The target is the 50S ribosomal protein L11 methyltransferase from the Terrabacteria group, possibly a single domain of it.

Target sequence, whose residues carry no prefix: MTRYYALVLVPEDVPEDEACDAAFDLLSPFILTDSGQPEDAKFDYLLDPEDISVIGEDEGDRNVWRAGDIADKLGQLQVEAIVTPDGRWHEVEPGQMWDDEAWVAKGGEILLRQPGCLALRHVLHT

Starting antibody Fv, with heavy (H:) and light (L:) chains each numbered sequentially: VH: QVQLQESGPGLVKPSQTLSLTCSFSGFSGSPRRLIIGWIRQPSGKGLEWLAHIIGEDIIWYNPSLKSRLTISKDTSKNQVSLKITSVTAADTAVYFCARLNTAKLALDSWGQGTLVTVSS VL: DIQMTQSTSSLSASVGDRVTITCRASQSIDGDLNWYQQKPGKAVKLLIYWASSLQSGVPSRFSGSGSGTDYTLTISSLQQEDFATYFCQQTQRGKMTFGQGTKLEIK

Modelled complex:
Amino acid sequence: MTRYYALVLVPEDVPEDEACDAAFDLLSPFILTDSGQPEDAKFDYLLDPEDISVIGEDEGDRNVWRAGDIADKLGQLQVEAIVTPDGRWHEVEPGQMWDDEAWVAKGGEILLRQPGCLALRHVLHT
Amino acid sequence: QVQLQESGPGLVKPSQTLSLTCSFSGFSGSPRRLIIGWIRQPSGKGLEWLAHIIGEDIIWYNPSLKSRLTISKDTSKNQVSLKITSVTAADTAVYFCARLNTAKLALDSWGQGTLVTVSS
Amino acid sequence: DIQMTQSTSSLSASVGDRVTITCRASQSIDGDLNWYQQKPGKAVKLLIYWASSLQSGVPSRFSGSGSGTDYTLTISSLQQEDFATYFCQQTQRGKMTFGQGTKLEIK
């Protein structure tokens, strides 16, 4: 079983109670399905828990932040991919892991370009 | 707990289209992100996965049946539908709908099933 | 396409027996393997997910193991209510495939 974390940046103007659906919409082009483009596929299932308290209220199991609040902490979040509001997929280079210094620096810069966006961490199955 | 109920025609003639509906309730969160699938079981035989859907347009089909299957979801009605075209006696089975739990990647809630008989 | 084989279609056992049901994948599935129980006229019940994780409410006498292509479901001390048909299922690459089923009968 292979899993990895992706961070999805939802547009800042999306209401908080719609953020999970917006994150799902940003991820959906990258799902391996009969209805998608196979060359774009990055994962087959989204493995997140069904109970989605997206924003700010459940401190113990936090998977949601403002992007600017975690830009300097990305290396602690085990994230190997970031999806930006324009639908672009950014990921570690082959052989790198979530804690690679170059990736952490690049990911931090991506987050700082969108500091007001909600950043939702997802578990992806491959 | 997620609850699922199948509705089907009972009897279908050969060459016709079989239409099934699964009504789902008792879920938390968005119905768009719920994954509902269809599985069938001919009498005395095993389980055969047919299709599943997330949202209204993210779909997987059993490759051996894909040309005859159409799955759709209406999130405003909390329903998932399955159509099987050009049916034969081989399509006689109990048809189940089930929820794929994404934390487990497993079908953790199943309907009771509805029998469909294909007979002239 | 991944094929799932349960080579034993029927198995006879007595209450108190240790029972092992096997399932083989046509290629490695990395532990993406579930076990289900079905009794006549009843809804199908999830027992094991991720090859070895026990579903809530399932008795601890059930366990799953295996890796790669070979997986097993074990019932450590068979009870009267365990006589049923057991199916394995794989979930790789967005698809689902069930084994043919193993019927567990009273000896």

All structures and binding outcomes here are computed predictions, not measurements.

## L:Gly94Tyr

What happens when L:Gly94 in CDR-L3 becomes tyrosine?

The result is a predicted loss, so glycine stays. Its backbone hydrogen bonds to the target's Asp44 and Tyr45, whereas the tyrosine only rests against Tyr45. H:Ile35 and H:Trp60 also lose contact with Tyr45, and H:His52 loses its hydrogen bond there, which suggests that the added ring crowds the site.

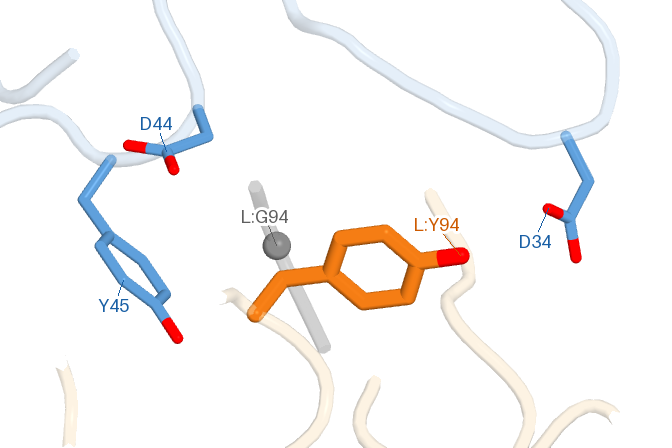
L:Gly94Tyr near Asp34, Asp44 and Tyr45, with the old residue in gray, the new side chain in orange and target residues in blue. These views use one predicted model apiece and draw its polar contacts as dashes; a bond that most other predictions lack is treated as absent in the text.

## L:Lys95Arg

Does it matter whether the next residue, L:Lys95, is lysine or arginine?

L:Lys95Arg scores about level with the baseline, the best design so far, and is not kept. Either positive side chain forms a salt bridge with Asp34. H:Trp60 loses its Tyr45 contact at no evident cost.

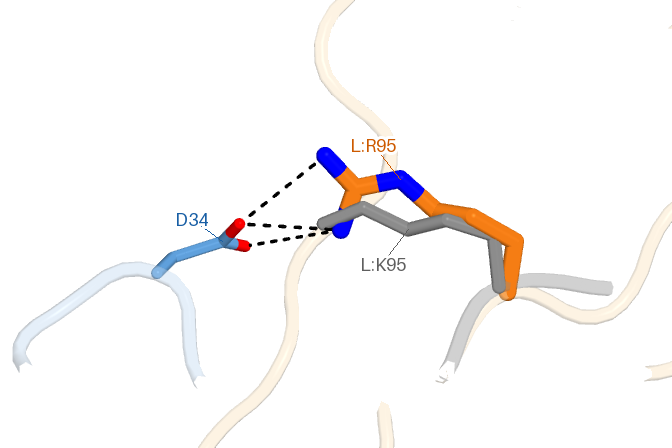
L:Lys95Arg beside the target's Asp34.

## H:Asp57Lys and H:Thr102Gly

How does H:Asp57Lys in CDR-H2 fare together with H:Thr102Gly in CDR-H3?

The pair is computed to be roughly neutral, and the baseline stands. The hydrogen bonds from the H:Asp57 backbone to Ser35 and from H:Thr102 to the Asp48 backbone give way to glancing contacts. H:Ile35 and H:Trp60 also come away from Tyr45. The contacts do not explain why so much can go with so little effect.

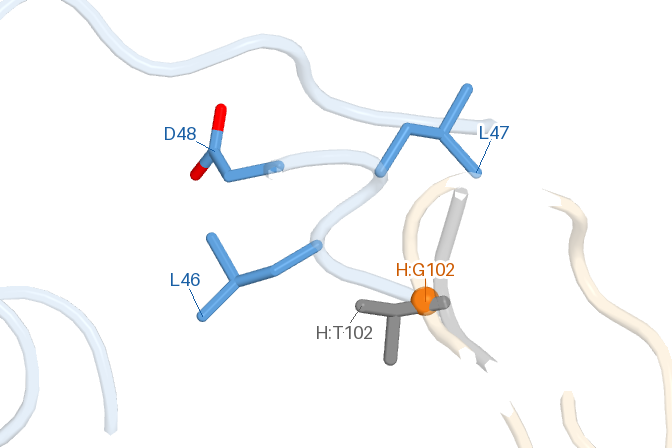
H:Thr102Gly with the target's Leu46, Leu47 and Asp48.

## H:Ala103Ser and L:Thr91Ile

What about H:Ala103Ser in CDR-H3 combined with L:Thr91Ile in CDR-L3?

The prediction hardly moves, and neither mutation is retained. Serine, like alanine, only grazes Asp48. The isoleucine makes a nonpolar contact with Tyr45, which the threonine merely brushed, but H:Thr102 loses its hydrogen bond to the Asp48 backbone. These changes may offset each other.

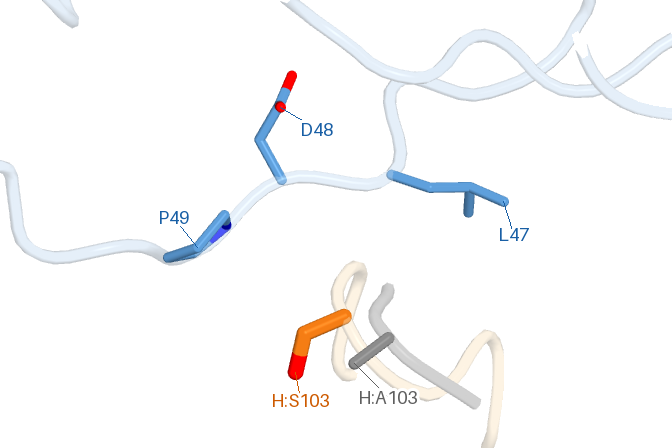
H:Ala103Ser near the target's Leu47, Asp48 and Pro49.

## H:Arg99Lys

Does H:Arg99Lys, at the base of CDR-H3, make a difference?

It scores about the same as the baseline, so arginine remains. The charge is conserved, and neither side chain holds a lasting contact with the target in this comparison.

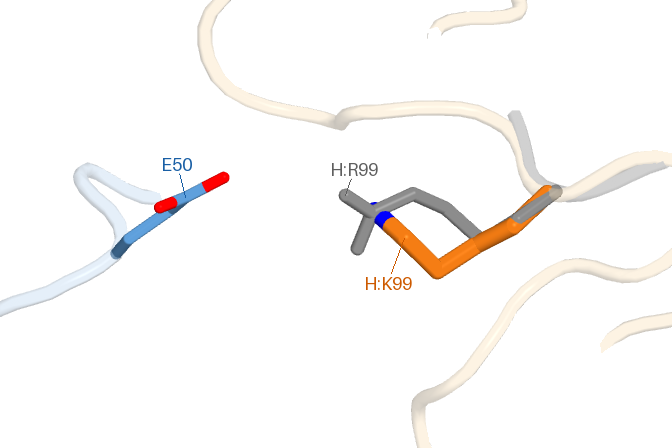
H:Arg99Lys and the target's Glu50.

## H:Ile58Asn and H:Asn101Ser

What comes of pairing H:Ile58Asn in CDR-H2 with H:Asn101Ser in CDR-H3?

This variant is a predicted gain and becomes the baseline. H:Ile58 lies against Phe24, Ser28, Ile31 and Thr33. Asparagine keeps the Thr33 contact and hydrogen bonds to the Ser28 backbone, so a polar amide may suit this helix end. H:101 only skims Glu50 in either form. Elsewhere, H:Arg32 gives up its Asp21 salt bridge and H:Ile35 its Tyr45 contact. The contacts point toward H:Asn58, but this variant alone cannot separate the mutations.

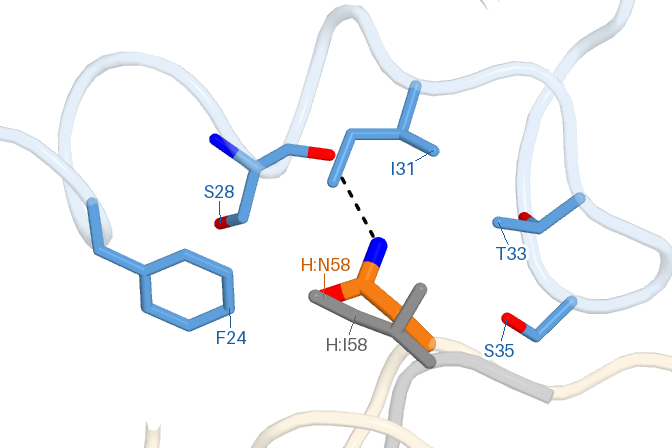
H:Ile58Asn among the target's Phe24, Ser28, Ile31, Thr33 and Ser35.

## H:Ile54Tyr

How does CDR-H2 respond to the larger side chain of H:Ile54Tyr?

The variant scores below the baseline and is dropped. Isoleucine contacts Phe24, while tyrosine also reaches Ile31 and Leu46, and H:Arg33 gains a salt bridge to Asp48. However, H:Asn58 loses its hydrogen bond to the Ser28 backbone. The ring may win its extra contacts by shifting the loop from a better position.

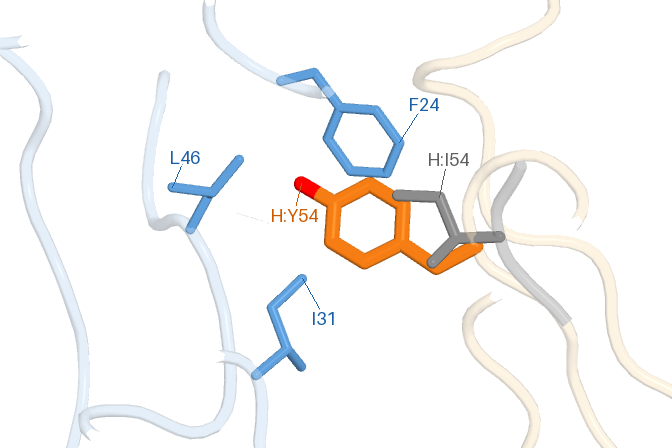
H:Ile54Tyr with the target's Phe24, Ile31 and Leu46.

## H:Ser30Tyr

What does a tyrosine do in CDR-H1, as H:Ser30Tyr?

It is computed to be favorable and joins the baseline. The serine's hydrogen bond to Asp21 is replaced by tyrosine lying against Cys20. Nearby, H:Arg32 settles onto Phe24, and H:Arg33 trades its Asp21 salt bridge for hydrogen bonds to His122 and the Cys20 backbone, while H:Asn58 leaves Thr33. The benefit may come from the resettled loop as much as from the ring.

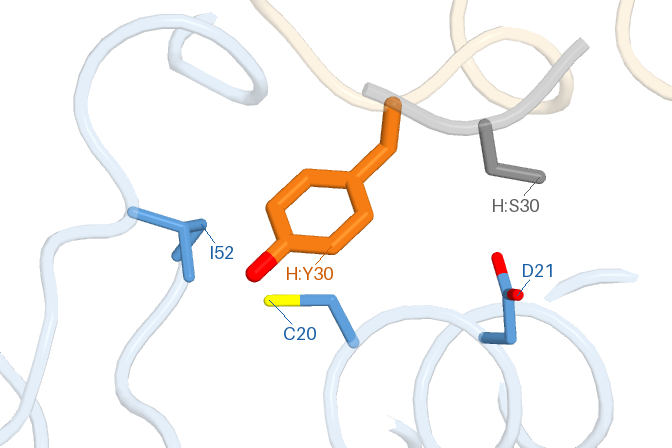
H:Ser30Tyr near the target's Cys20, Asp21 and Ile52.

## H:Leu105Ala

What if H:Leu105 in CDR-H3 is shortened to alanine?

A predicted loss follows, and leucine is retained. Leucine fits against Tyr45 and His125, whereas alanine has no stable contact with the target. H:His52 also loses both its hydrogen bond and its packing with Tyr45, although H:Asn58 regains Thr33. The leucine's nonpolar bulk probably helps hold Tyr45 where H:His52 can meet it.

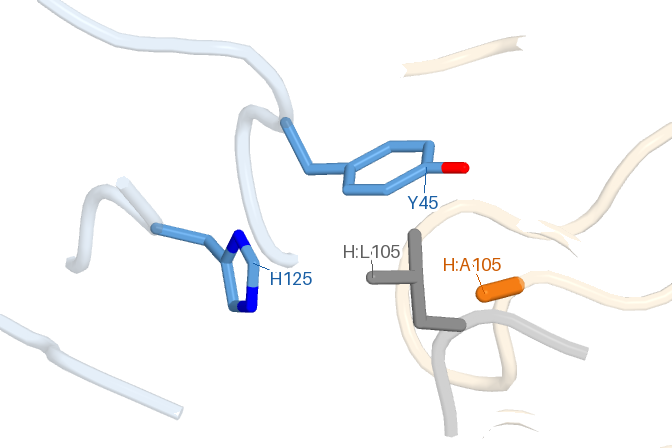
H:Leu105Ala with the target's Tyr45 and His125.

## H:Ser101Asn

What happens when H:Ser101Asn restores the starting residue?

The variant is about even with the baseline, which keeps serine. Neither residue engages the target steadily. This suggests that H:Ile58Asn supplied the earlier paired gain.

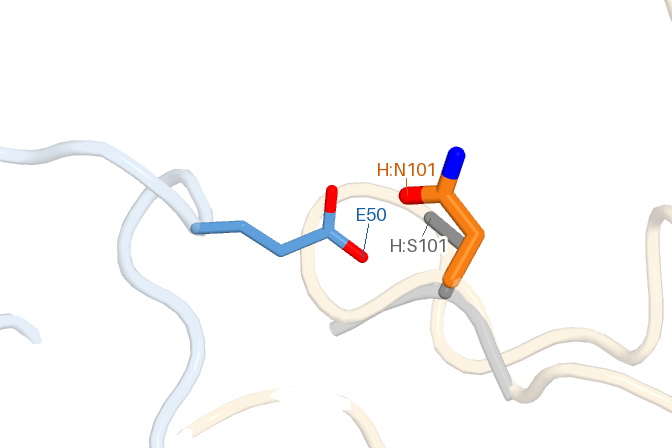
H:Ser101Asn and the target's Glu50.

## H:Tyr61Arg and H:Leu105Arg

How do two arginines, H:Tyr61Arg in CDR-H2 and H:Leu105Arg in CDR-H3, fare against this acidic target?

Together they are computed to be unfavorable, and neither is carried forward. H:Arg61 preserves the backbone hydrogen bond to Asp34 and adds packing and a salt bridge there. H:Arg105 keeps His125 but loses Tyr45. H:His52 again parts from Tyr45, and L:Asp32 loses its hydrogen bond to His125, while H:Thr102 picks up Tyr45 and the Leu46 backbone. The resemblance to H:Leu105Ala makes the missing leucine the likelier cause, though neither arginine is tested alone.

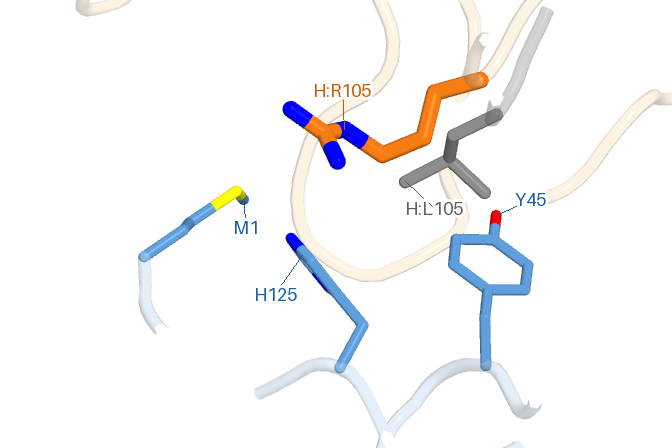
H:Leu105Arg among the target's Met1, Tyr45 and His125.

## H:Gly55Phe

What is the effect of H:Gly55Phe, in CDR-H2 close to Phe24?

It scores far below the baseline and is discarded. Glycine only brushes Phe24, and phenylalanine finds no steady partner at all. H:Asn58 loses Ile31 and its bond to the Ser28 backbone, and H:Arg33 no longer rests against Cys20, though framework residue H:Lys66 gains a salt bridge to Asp34. The loop may need glycine's small size or its unusual freedom of backbone angles.

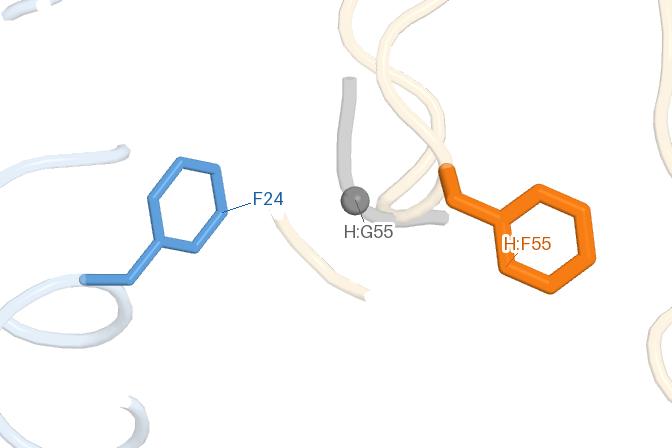
H:Gly55Phe beside the target's Phe24.

## H:Arg32Tyr

How does exchanging a charge for a ring, with H:Arg32Tyr in CDR-H1, turn out?

It is a predicted loss, so arginine stays. Arginine lies along Phe24 and forms a salt bridge with Asp25. Tyrosine contacts Asp21, Phe24 and Asp25, but offers Asp25 only an uncharged hydrogen bond donor. Added contacts at H:Asn58 and H:Lys66 do not compensate, suggesting that the charge pairing matters more than broader contact.

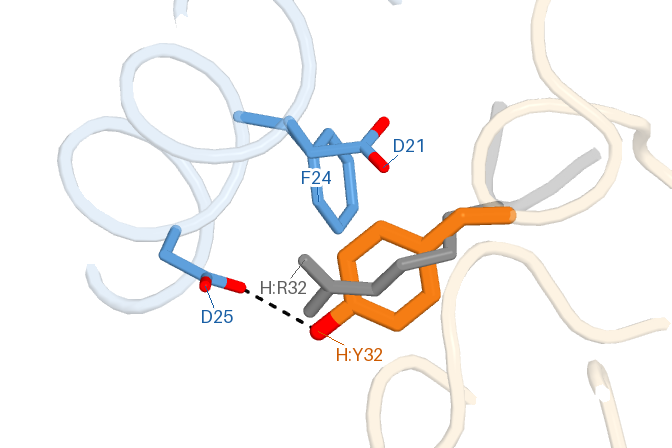
H:Arg32Tyr with the target's Asp21, Phe24 and Asp25.

## H:Ile59Tyr and H:Ala103Asp

What results from H:Ile59Tyr in CDR-H2 alongside H:Ala103Asp in CDR-H3?

The variant scores above the baseline, and both mutations are kept. Tyrosine preserves the isoleucine's backbone hydrogen bonds to Asp34 and Ser35 and now also lies against both residues. H:103 only grazes Leu47 before and after. The tyrosine's added surface is a plausible explanation, but its effect is not isolated.

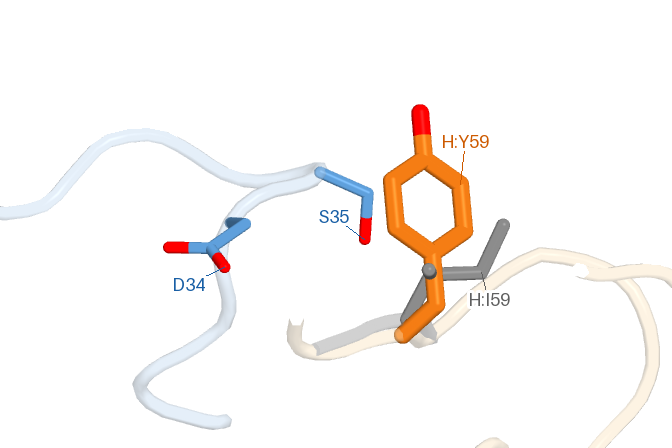
H:Ile59Tyr with the target's Asp34 and Ser35.

## The resulting design

Which design comes out best overall?

It is the last variant, which carries H:Ser30Tyr, H:Ile58Asn, H:Ile59Tyr, H:Asn101Ser and H:Ala103Asp with an unchanged light chain. It scores far above the starting design, and its interface is predicted with confidence.

Final sequence: VH: QVQLQESGPGLVKPSQTLSLTCSFSGFSGYPRRLIIGWIRQPSGKGLEWLAHIIGEDNYWYNPSLKSRLTISKDTSKNQVSLKITSVTAADTAVYFCARLSTDKLALDSWGQGTLVTVSS VL: DIQMTQSTSSLSASVGDRVTITCRASQSIDGDLNWYQQKPGKAVKLLIYWASSLQSGVPSRFSGSGSGTDYTLTISSLQQEDFATYFCQQTQRGKMTFGQGTKLEIK

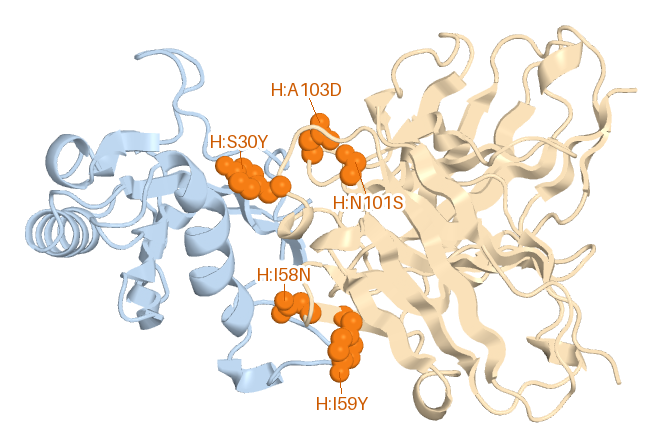
The final complex, with the target in pale blue, the binder in pale orange and side chains that differ from the start as orange spheres.

## What the target wants

What do the predictions favor in a binder?

Around the target's Tyr45, they favor a nonpolar leucine at H:105, a hydrogen bond from H:His52 and glycine at L:94, with H:Ile35, H:Trp60 and H:Leu100 completing the site. Every variant that breaks the H:His52 bond scores below its baseline. Alongside, L:Asp32 bonds to His125, and L:Asp30 and L:Trp50 meet Met1.

Along the helix bearing Cys20, Phe24 and Asp25, they favor an aromatic ring at H:30, a positive charge at H:32 and the compact H:Ile54, supported by hydrogen bonds from H:Arg33. Asparagine appears preferable to isoleucine at H:58, although its Ser28 bond is not among the final model's contacts, so the reason remains uncertain.

At Asp34 and Ser35, the favored design uses backbone hydrogen bonds from H:57, H:59 and H:61 and a positive side chain at L:95, possibly helped by the ring of H:Tyr59. H:101 and H:103 appear tolerant of the small residues tried.

The predictions argue against bulky rings at L:94, H:54 and especially H:55, against replacing H:Leu105 with a tiny or charged residue, and against trading the charge of H:Arg32 for a ring. Extra contacts tend not to pay when they unsettle the arrangement around Tyr45 or Phe24.